Substitutions in a nanobody against a DUF1934 protein

The target was a DUF1934 domain-containing protein from Oscillospiraceae.

Target sequence: MKEDYLIRIKGVQESEGEENEVELMTRGSFVQRGGSYYITYRETEATGYDGCTTTVKLDKAGTVSMLRFGPAPSQLVIEKGRRHICHYDTGHGAITMGIAADEIIADLSDRGGSLRFSYNLDINSSPFSKNTVNITVREA

Starting nanobody, numbered sequentially along the chain: QVQLVESGGGLVQAGGSLRLSCAASGSILSNYSTGWYRQAPGKQRELVAAIISDGIKIYADSVKGRFTLSRDNAKNTVYLQMNSLKPEDTAVYYCNVLIKEAYWGQGTQVTVSS

A model of the two together, with the target as the first chain:
Amino acid sequence: MKEDYLIRIKGVQESEGEENEVELMTRGSFVQRGGSYYITYRETEATGYDGCTTTVKLDKAGTVSMLRFGPAPSQLVIEKGRRHICHYDTGHGAITMGIAADEIIADLSDRGGSLRFSYNLDINSSPFSKNTVNITVREA
Amino acid sequence: QVQLVESGGGLVQAGGSLRLSCAASGSILSNYSTGWYRQAPGKQRELVAAIISDGIKIYADSVKGRFTLSRDNAKNTVYLQMNSLKPEDTAVYYCNVLIKEAYWGQGTQVTVSS
Repeated sequence: MKEDYLIRIKGVQESEGEENEVELMTRGSFVQRGGSYYITYRETEATGYDGCTTTVKLDKAGTVSMLRFGPAPSQLVIEKGRRHICHYDTGHGAITMGIAADEIIADLSDRGGSLRFSYNLDINSSPFSKNTVNITVREA
Repeated sequence: QVQLVESGGGLVQAGGSLRLSCAASGSILSNYSTGWYRQAPGKQRELVAAIISDGIKIYADSVKGRFTLSRDNAKNTVYLQMNSLKPEDTAVYYCNVLIKEAYWGQGTQVTVSS
């Protein structure tokens, strides 16, 4: 809604011995509600999700949800100790993504802070990548 | 199984108003993210407004201040109040609910004449 925060998102993907890094600095929203934190920003072509609005939710249990609101909306749930499944329609058939959390470290308050999480991604049960996301949030 | 039915589309003059409804067949809307998307001819489907299960609302920049999303959990229905309509708002409007995957309605046509 209101874009009163400066949000820095750094994503690192490691796959087959190669590492790819994407960084976005953008204005967005940060909301604390019911013990959960919500970070919302628009994606760009550089992140691979052009045309999407993304919300990263950290709930009271420390579980992270990444919701993408775009042409093909999706939700990834990153929870320690549980592998979650996300189905994605490619237009040529559906793929099943498995998400297994490795690390979730949060230092967020009503004024912002940081959130770091990593997860292993598999596609149709075949290992694909390890992903690390670092987000910082501060008042703009 | 989740079934979504959009209604309330139609033809309206610029500056006018319409209210879209999305009725769900299951008792689900309070528990999941749901929203409205639109697709104009030759364009990619885009977010109009979404509500997360906790009541957080997200609006596309092009509709902020003109469109209002609301949810009636007792009726299992999501509404989109569209005011100050412009010809650029002409599109097929879809509602969806996001569980492990997106479920879509059939769409309702909104045409805004100048």

All the structures and binding outcomes here came from computation, and none was measured.

We begin with S33I and Y59R, which together left predicted binding essentially unchanged. In the binder's CDR1, S33 had only grazed target L67, whereas isoleucine packed against both L67 and F69. In CDR2, Y59 had no stable contact, and arginine merely brushed target M1. The extra hydrophobic packing brought no net benefit, so the starting design remained the reference, our basis for comparison.

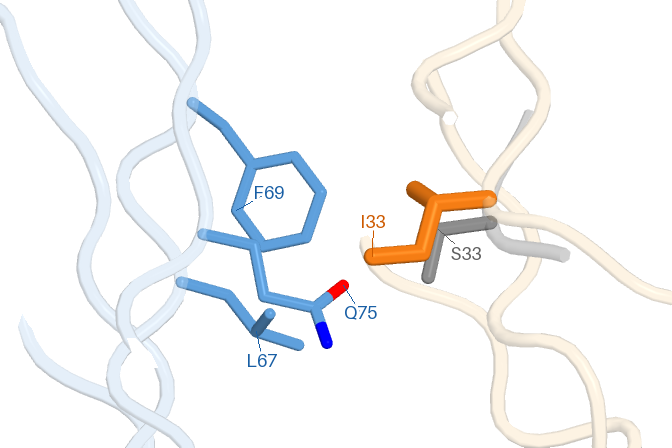
S33I near target L67, F69 and Q75, with the old side chain gray, the new one orange and target residues blue. Throughout, dashed lines are the polar contacts of just the one model drawn; the text counts only contacts that most of the models share.

Pairing S33G with K100R was predicted to diminish binding sharply. Glycine gave up the light touch on target L67, while arginine in CDR3 skimmed target I85, C86 and H87 just as lysine had. Elsewhere, binder D54 lost its salt bridge to target K57. That loss may have mattered, as may glycine's flexibility.

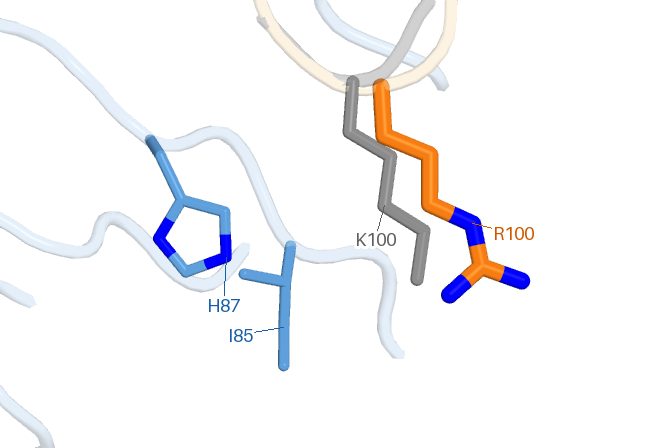
K100R beside target I85 and H87.

The next variant carried D54N, G55K, L98V and K100F, and predicted binding was greatly diminished. It could not be placed reliably on the target, so we have only the old contacts to go on. Binder D54 had hydrogen-bonded to target Y38 and paired with K57, a charge pairing that asparagine cannot make. The backbone of binder G55 had bonded to target R33, and binder L98 had rested on target P73, S74 and Q75. Both CDR2 and CDR3 may therefore have been disturbed.

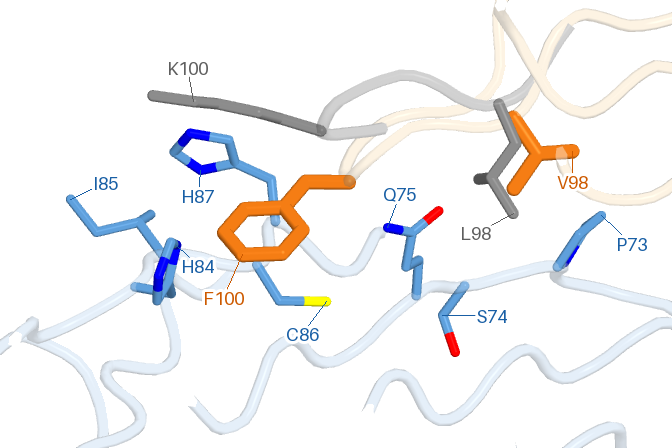
K100F and L98V, laid onto the reference pose, near target P73, Q75 and H87.

I58F, Y59I, N96L and A102I were also predicted to diminish binding severely, with no dependable pose. In the reference, binder I58 lay against target F69, and binder A102 and, more lightly, N96 met target P73. Larger hydrophobic groups may have crowded these spots.

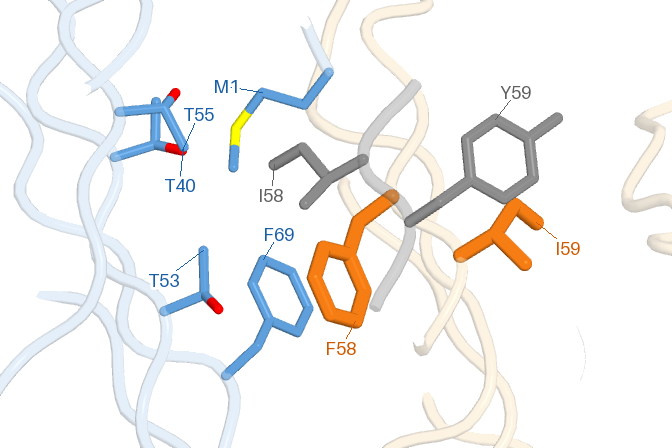
I58F and Y59I near target T40, T53, T55 and F69.

With D54L and L98V, the prediction was again for greatly diminished binding and an uncertain pose. Leucine could offer target Y38 and K57 neither a side-chain hydrogen bond nor a charge, and valine had less reach toward the target's P73 to Q75 stretch. Either substitution could have been responsible.

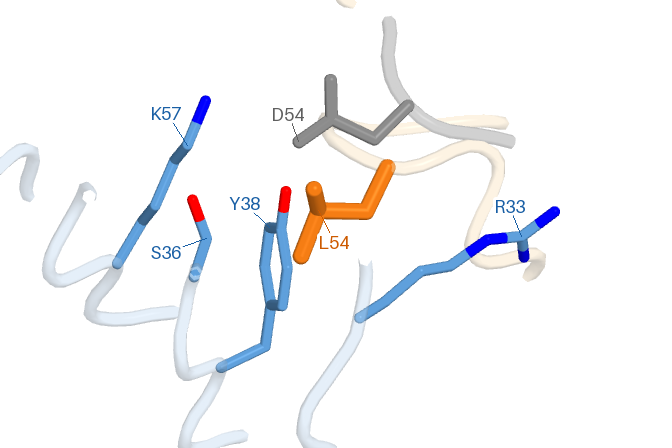
D54L, laid onto the reference pose, among target R33, S36, Y38 and K57.

S33Y with D54S was predicted to diminish binding drastically, and no convincing complex emerged. Here binder L98 was intact, but the acid facing target K57 was gone again. Tyrosine also added a bulky ring where serine had just reached target L67, so the lost charge was not the only suspect.

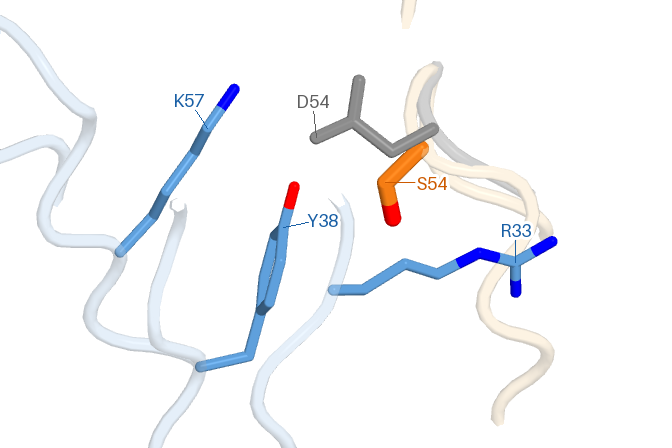
D54S, laid onto the reference pose, near target R33, Y38 and K57.

Now take D54E and E101R, which were predicted to boost binding. The longer glutamate kept the backbone hydrogen bond to target R33 and packed on R33 and G34, while binder S53 took over the bonding to target Y38 and K57. In CDR3, R101 lay against target H87, which glutamate had scarcely reached, and binder K100 gained a backbone-to-backbone hydrogen bond with it. Notice that the K57 salt bridge itself proved dispensable. Either loop could have supplied the gain, and this variant became the reference.

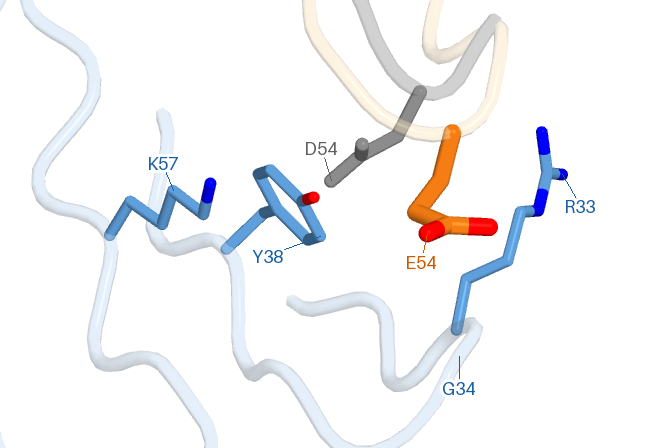
D54E with target R33, G34, Y38 and K57.

Combining I52V, E54D, G55P and L98P was predicted to diminish binding steeply. Binder V52 still packed on target Y38 and F69, but the restored aspartate found no lasting partner. Proline, which lacks a backbone NH, lost the hydrogen bond from position 55 to target R33, and P98 kept target S74 but let go of P73. Binder framework residues Q44 and R45 also left target P71, suggesting that the prolines had shifted the fit more widely.

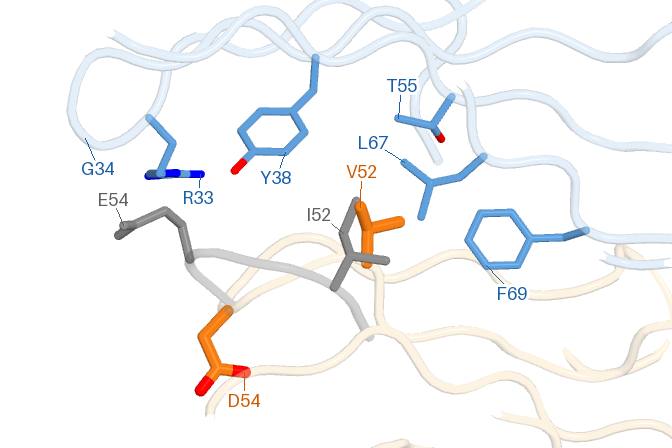
I52V and E54D near target R33, Y38, T55 and F69.

For S53L with I56R, predicted binding was heavily diminished and the pose unresolved. Leucine could not reproduce serine's hydrogen bonds to target Y38 and K57. Binder I56 had packed on target V31, R33 and Y38, and arginine there would have brought a positive charge toward R33, a plausible source of repulsion.

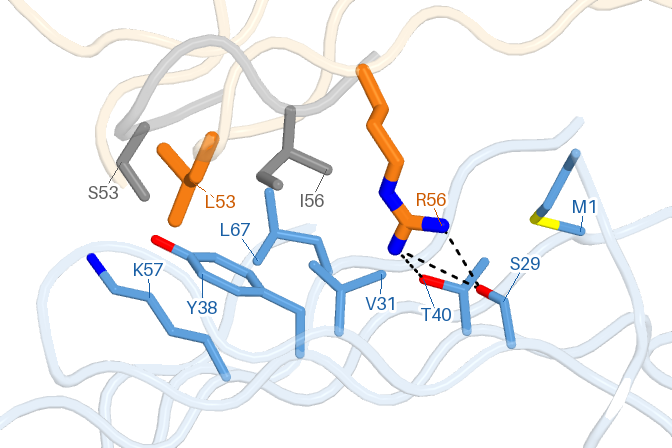
I56R and S53L near target V31, Y38, T40 and K57.

I52V and I58R were predicted to diminish binding strongly, leaving no trustworthy pose. Both isoleucines had packed on target F69, with I52 also meeting Y38. Shrinking one and putting a charge on the other probably weakened the hydrophobic cover over that ring.

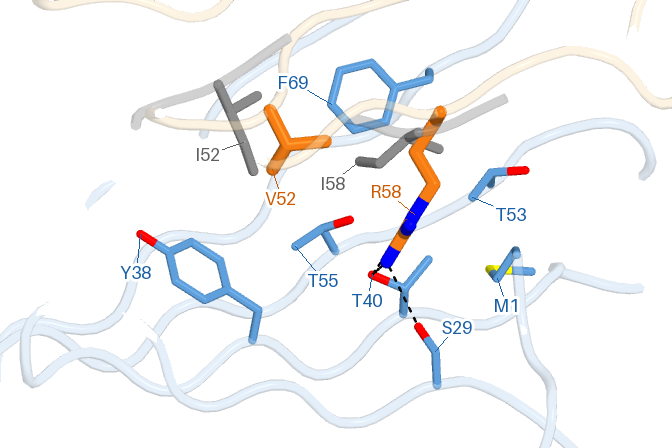
I58R and I52V near target Y38, T40, T55 and F69.

A variant with S33F, I58A, Y59F and L98M showed greatly diminished predicted binding and no settled placement. Alanine would have withdrawn most of binder I58's packing on target F69, and methionine replaced the leucine lying on target P73 and S74. Phenylalanine at binder position 33 may, like tyrosine earlier, have been too bulky.

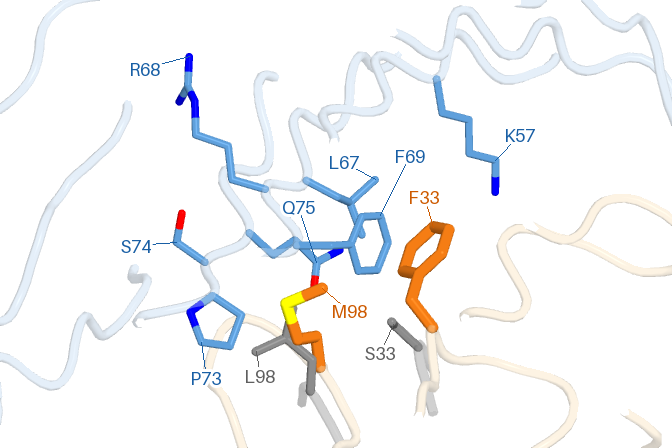
L98M and S33F near target L67, F69, P73 and S74.

Next, S33A, I52L, I56V and K100S were predicted to boost binding. Alanine lightly touched target L67 and F69, leucine retained target Y38 and F69, and valine kept target R33 and Y38 while dropping V31. Serine preserved the hydrogen bond to target H87, which needed only the backbone. Meanwhile, binder E54 traded its contacts with target R33 for hydrogen bonds to S36 and Y38, and binder S53 released Y38. The contacts gave no single explanation for the gain, and all four substitutions were carried into the new reference.

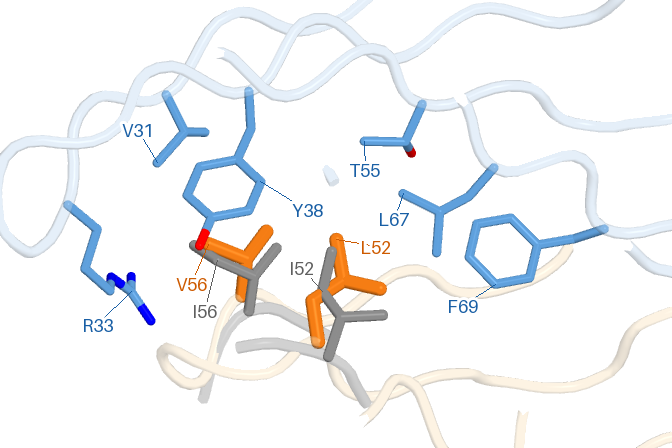
I56V and I52L near target V31, R33, Y38 and F69.

L52P with L98I was predicted to diminish binding. Binder P52 held on to target F69 but exchanged Y38 for T55, while binder I98 added target F69 and Q75 to P73 and S74. However, binder E54 lost its hydrogen bonds to target S36 and Y38, and binder R45 lost its bond to target P71. Broader packing at one position was evidently not enough.

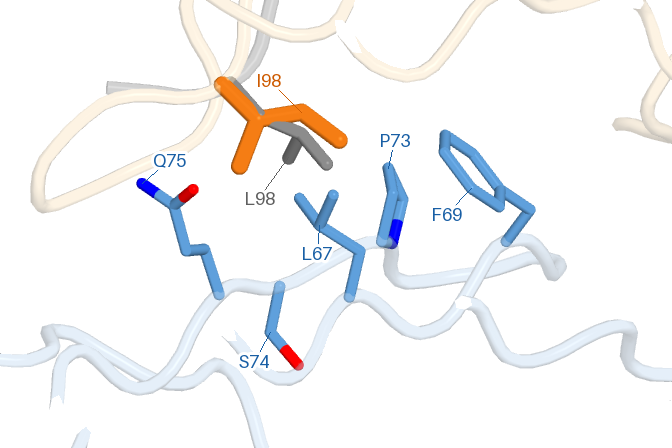
L98I among target L67, F69, P73, S74 and Q75.

Y59E and N96G made no appreciable difference to predicted binding, so the reference stayed. Neither tyrosine nor glutamate at binder position 59 engaged the target, and glycine removed only a faint contact with target P73. Having now accepted either charge, position 59 appeared to contribute little.

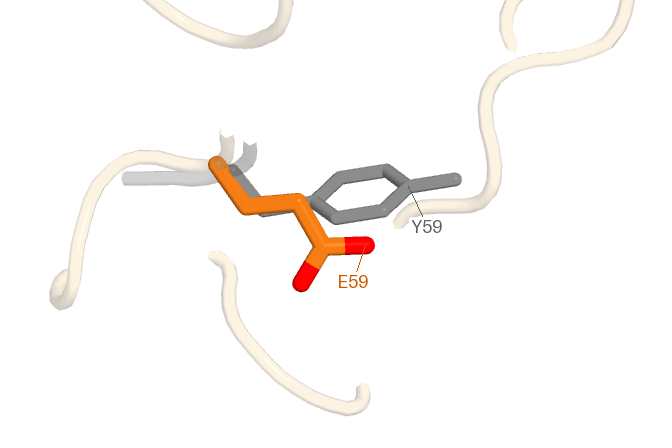
Y59E, with no target residue close enough to be drawn.

L52I and L98H were predicted to diminish binding substantially. Isoleucine packed on target Y38, T55 and F69, as it had at the start. Histidine kept target S74 but lost P73, and binder G55 lost its bond to target R33. Since I52 had served in earlier references, the more polar histidine was the likelier cause.

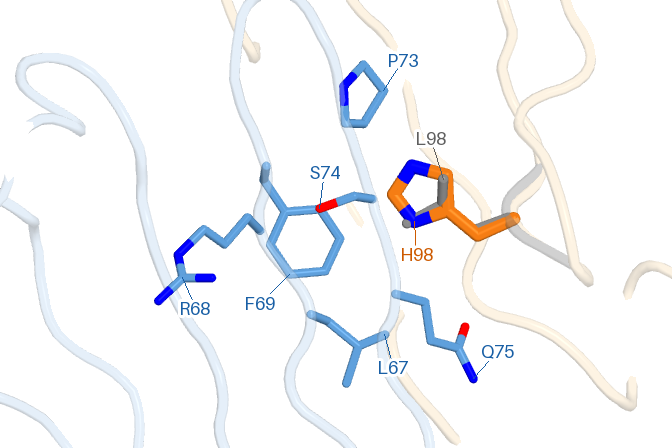
L98H near target L67, F69, P73, S74 and Q75.

S53D together with I99M was predicted to boost binding. Binder S53 had hydrogen-bonded to target K57; aspartate formed a salt bridge with it and also bonded to target Y38. Binder E54 gave up its bonds to target S36 and Y38 and returned to packing on R33, while binder L98 extended to target L67 and Q75. Methionine, like isoleucine before it, only brushed target Q75. The new charge pair was thus the more plausible source of the gain, though it was never tested alone.

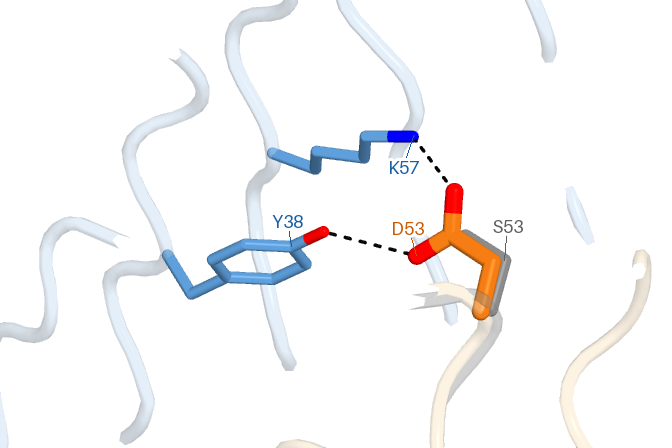
S53D with target Y38 and K57.

That variant was the best overall, with a confidently modelled interface and far stronger predicted binding than the start. It carried S33A, I52L, S53D, D54E, I56V, I99M, K100S and E101R.

Final sequence: QVQLVESGGGLVQAGGSLRLSCAASGSILSNYATGWYRQAPGKQRELVAAILDEGVKIYADSVKGRFTLSRDNAKNTVYLQMNSLKPEDTAVYYCNVLMSRAYWGQGTQVTVSS

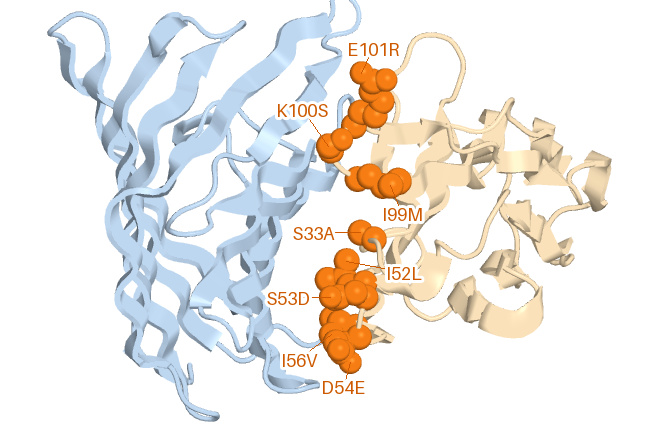
The final complex, with the target pale blue, the binder pale orange and the side chains that differ from the start as orange spheres.

So what did this target want? The predictions favored hydrophobic cover over target F69 and Y38, supplied by binder L52, V56 and I58, with help from L47, A50 and a small A33. Beside target R33, Y38 and K57, they favored acids at binder positions 53 and 54, followed by G55 with its backbone bond. In CDR3, they favored L98 against target L67 and P73 to Q75, a backbone bond from position 100 to target H87, and R101 alongside it. The binder's framework completed the interface, with Y37 and W104 on target P73, Q44 on P71 and D61 paired with R42.

As for what to avoid, predicted binding fell in every variant that replaced binder L98 or I58, removed the acid at 54, placed an aromatic ring at 33 or introduced proline into these loops. Because substitutions always came in combination, these were recurring patterns rather than isolated effects.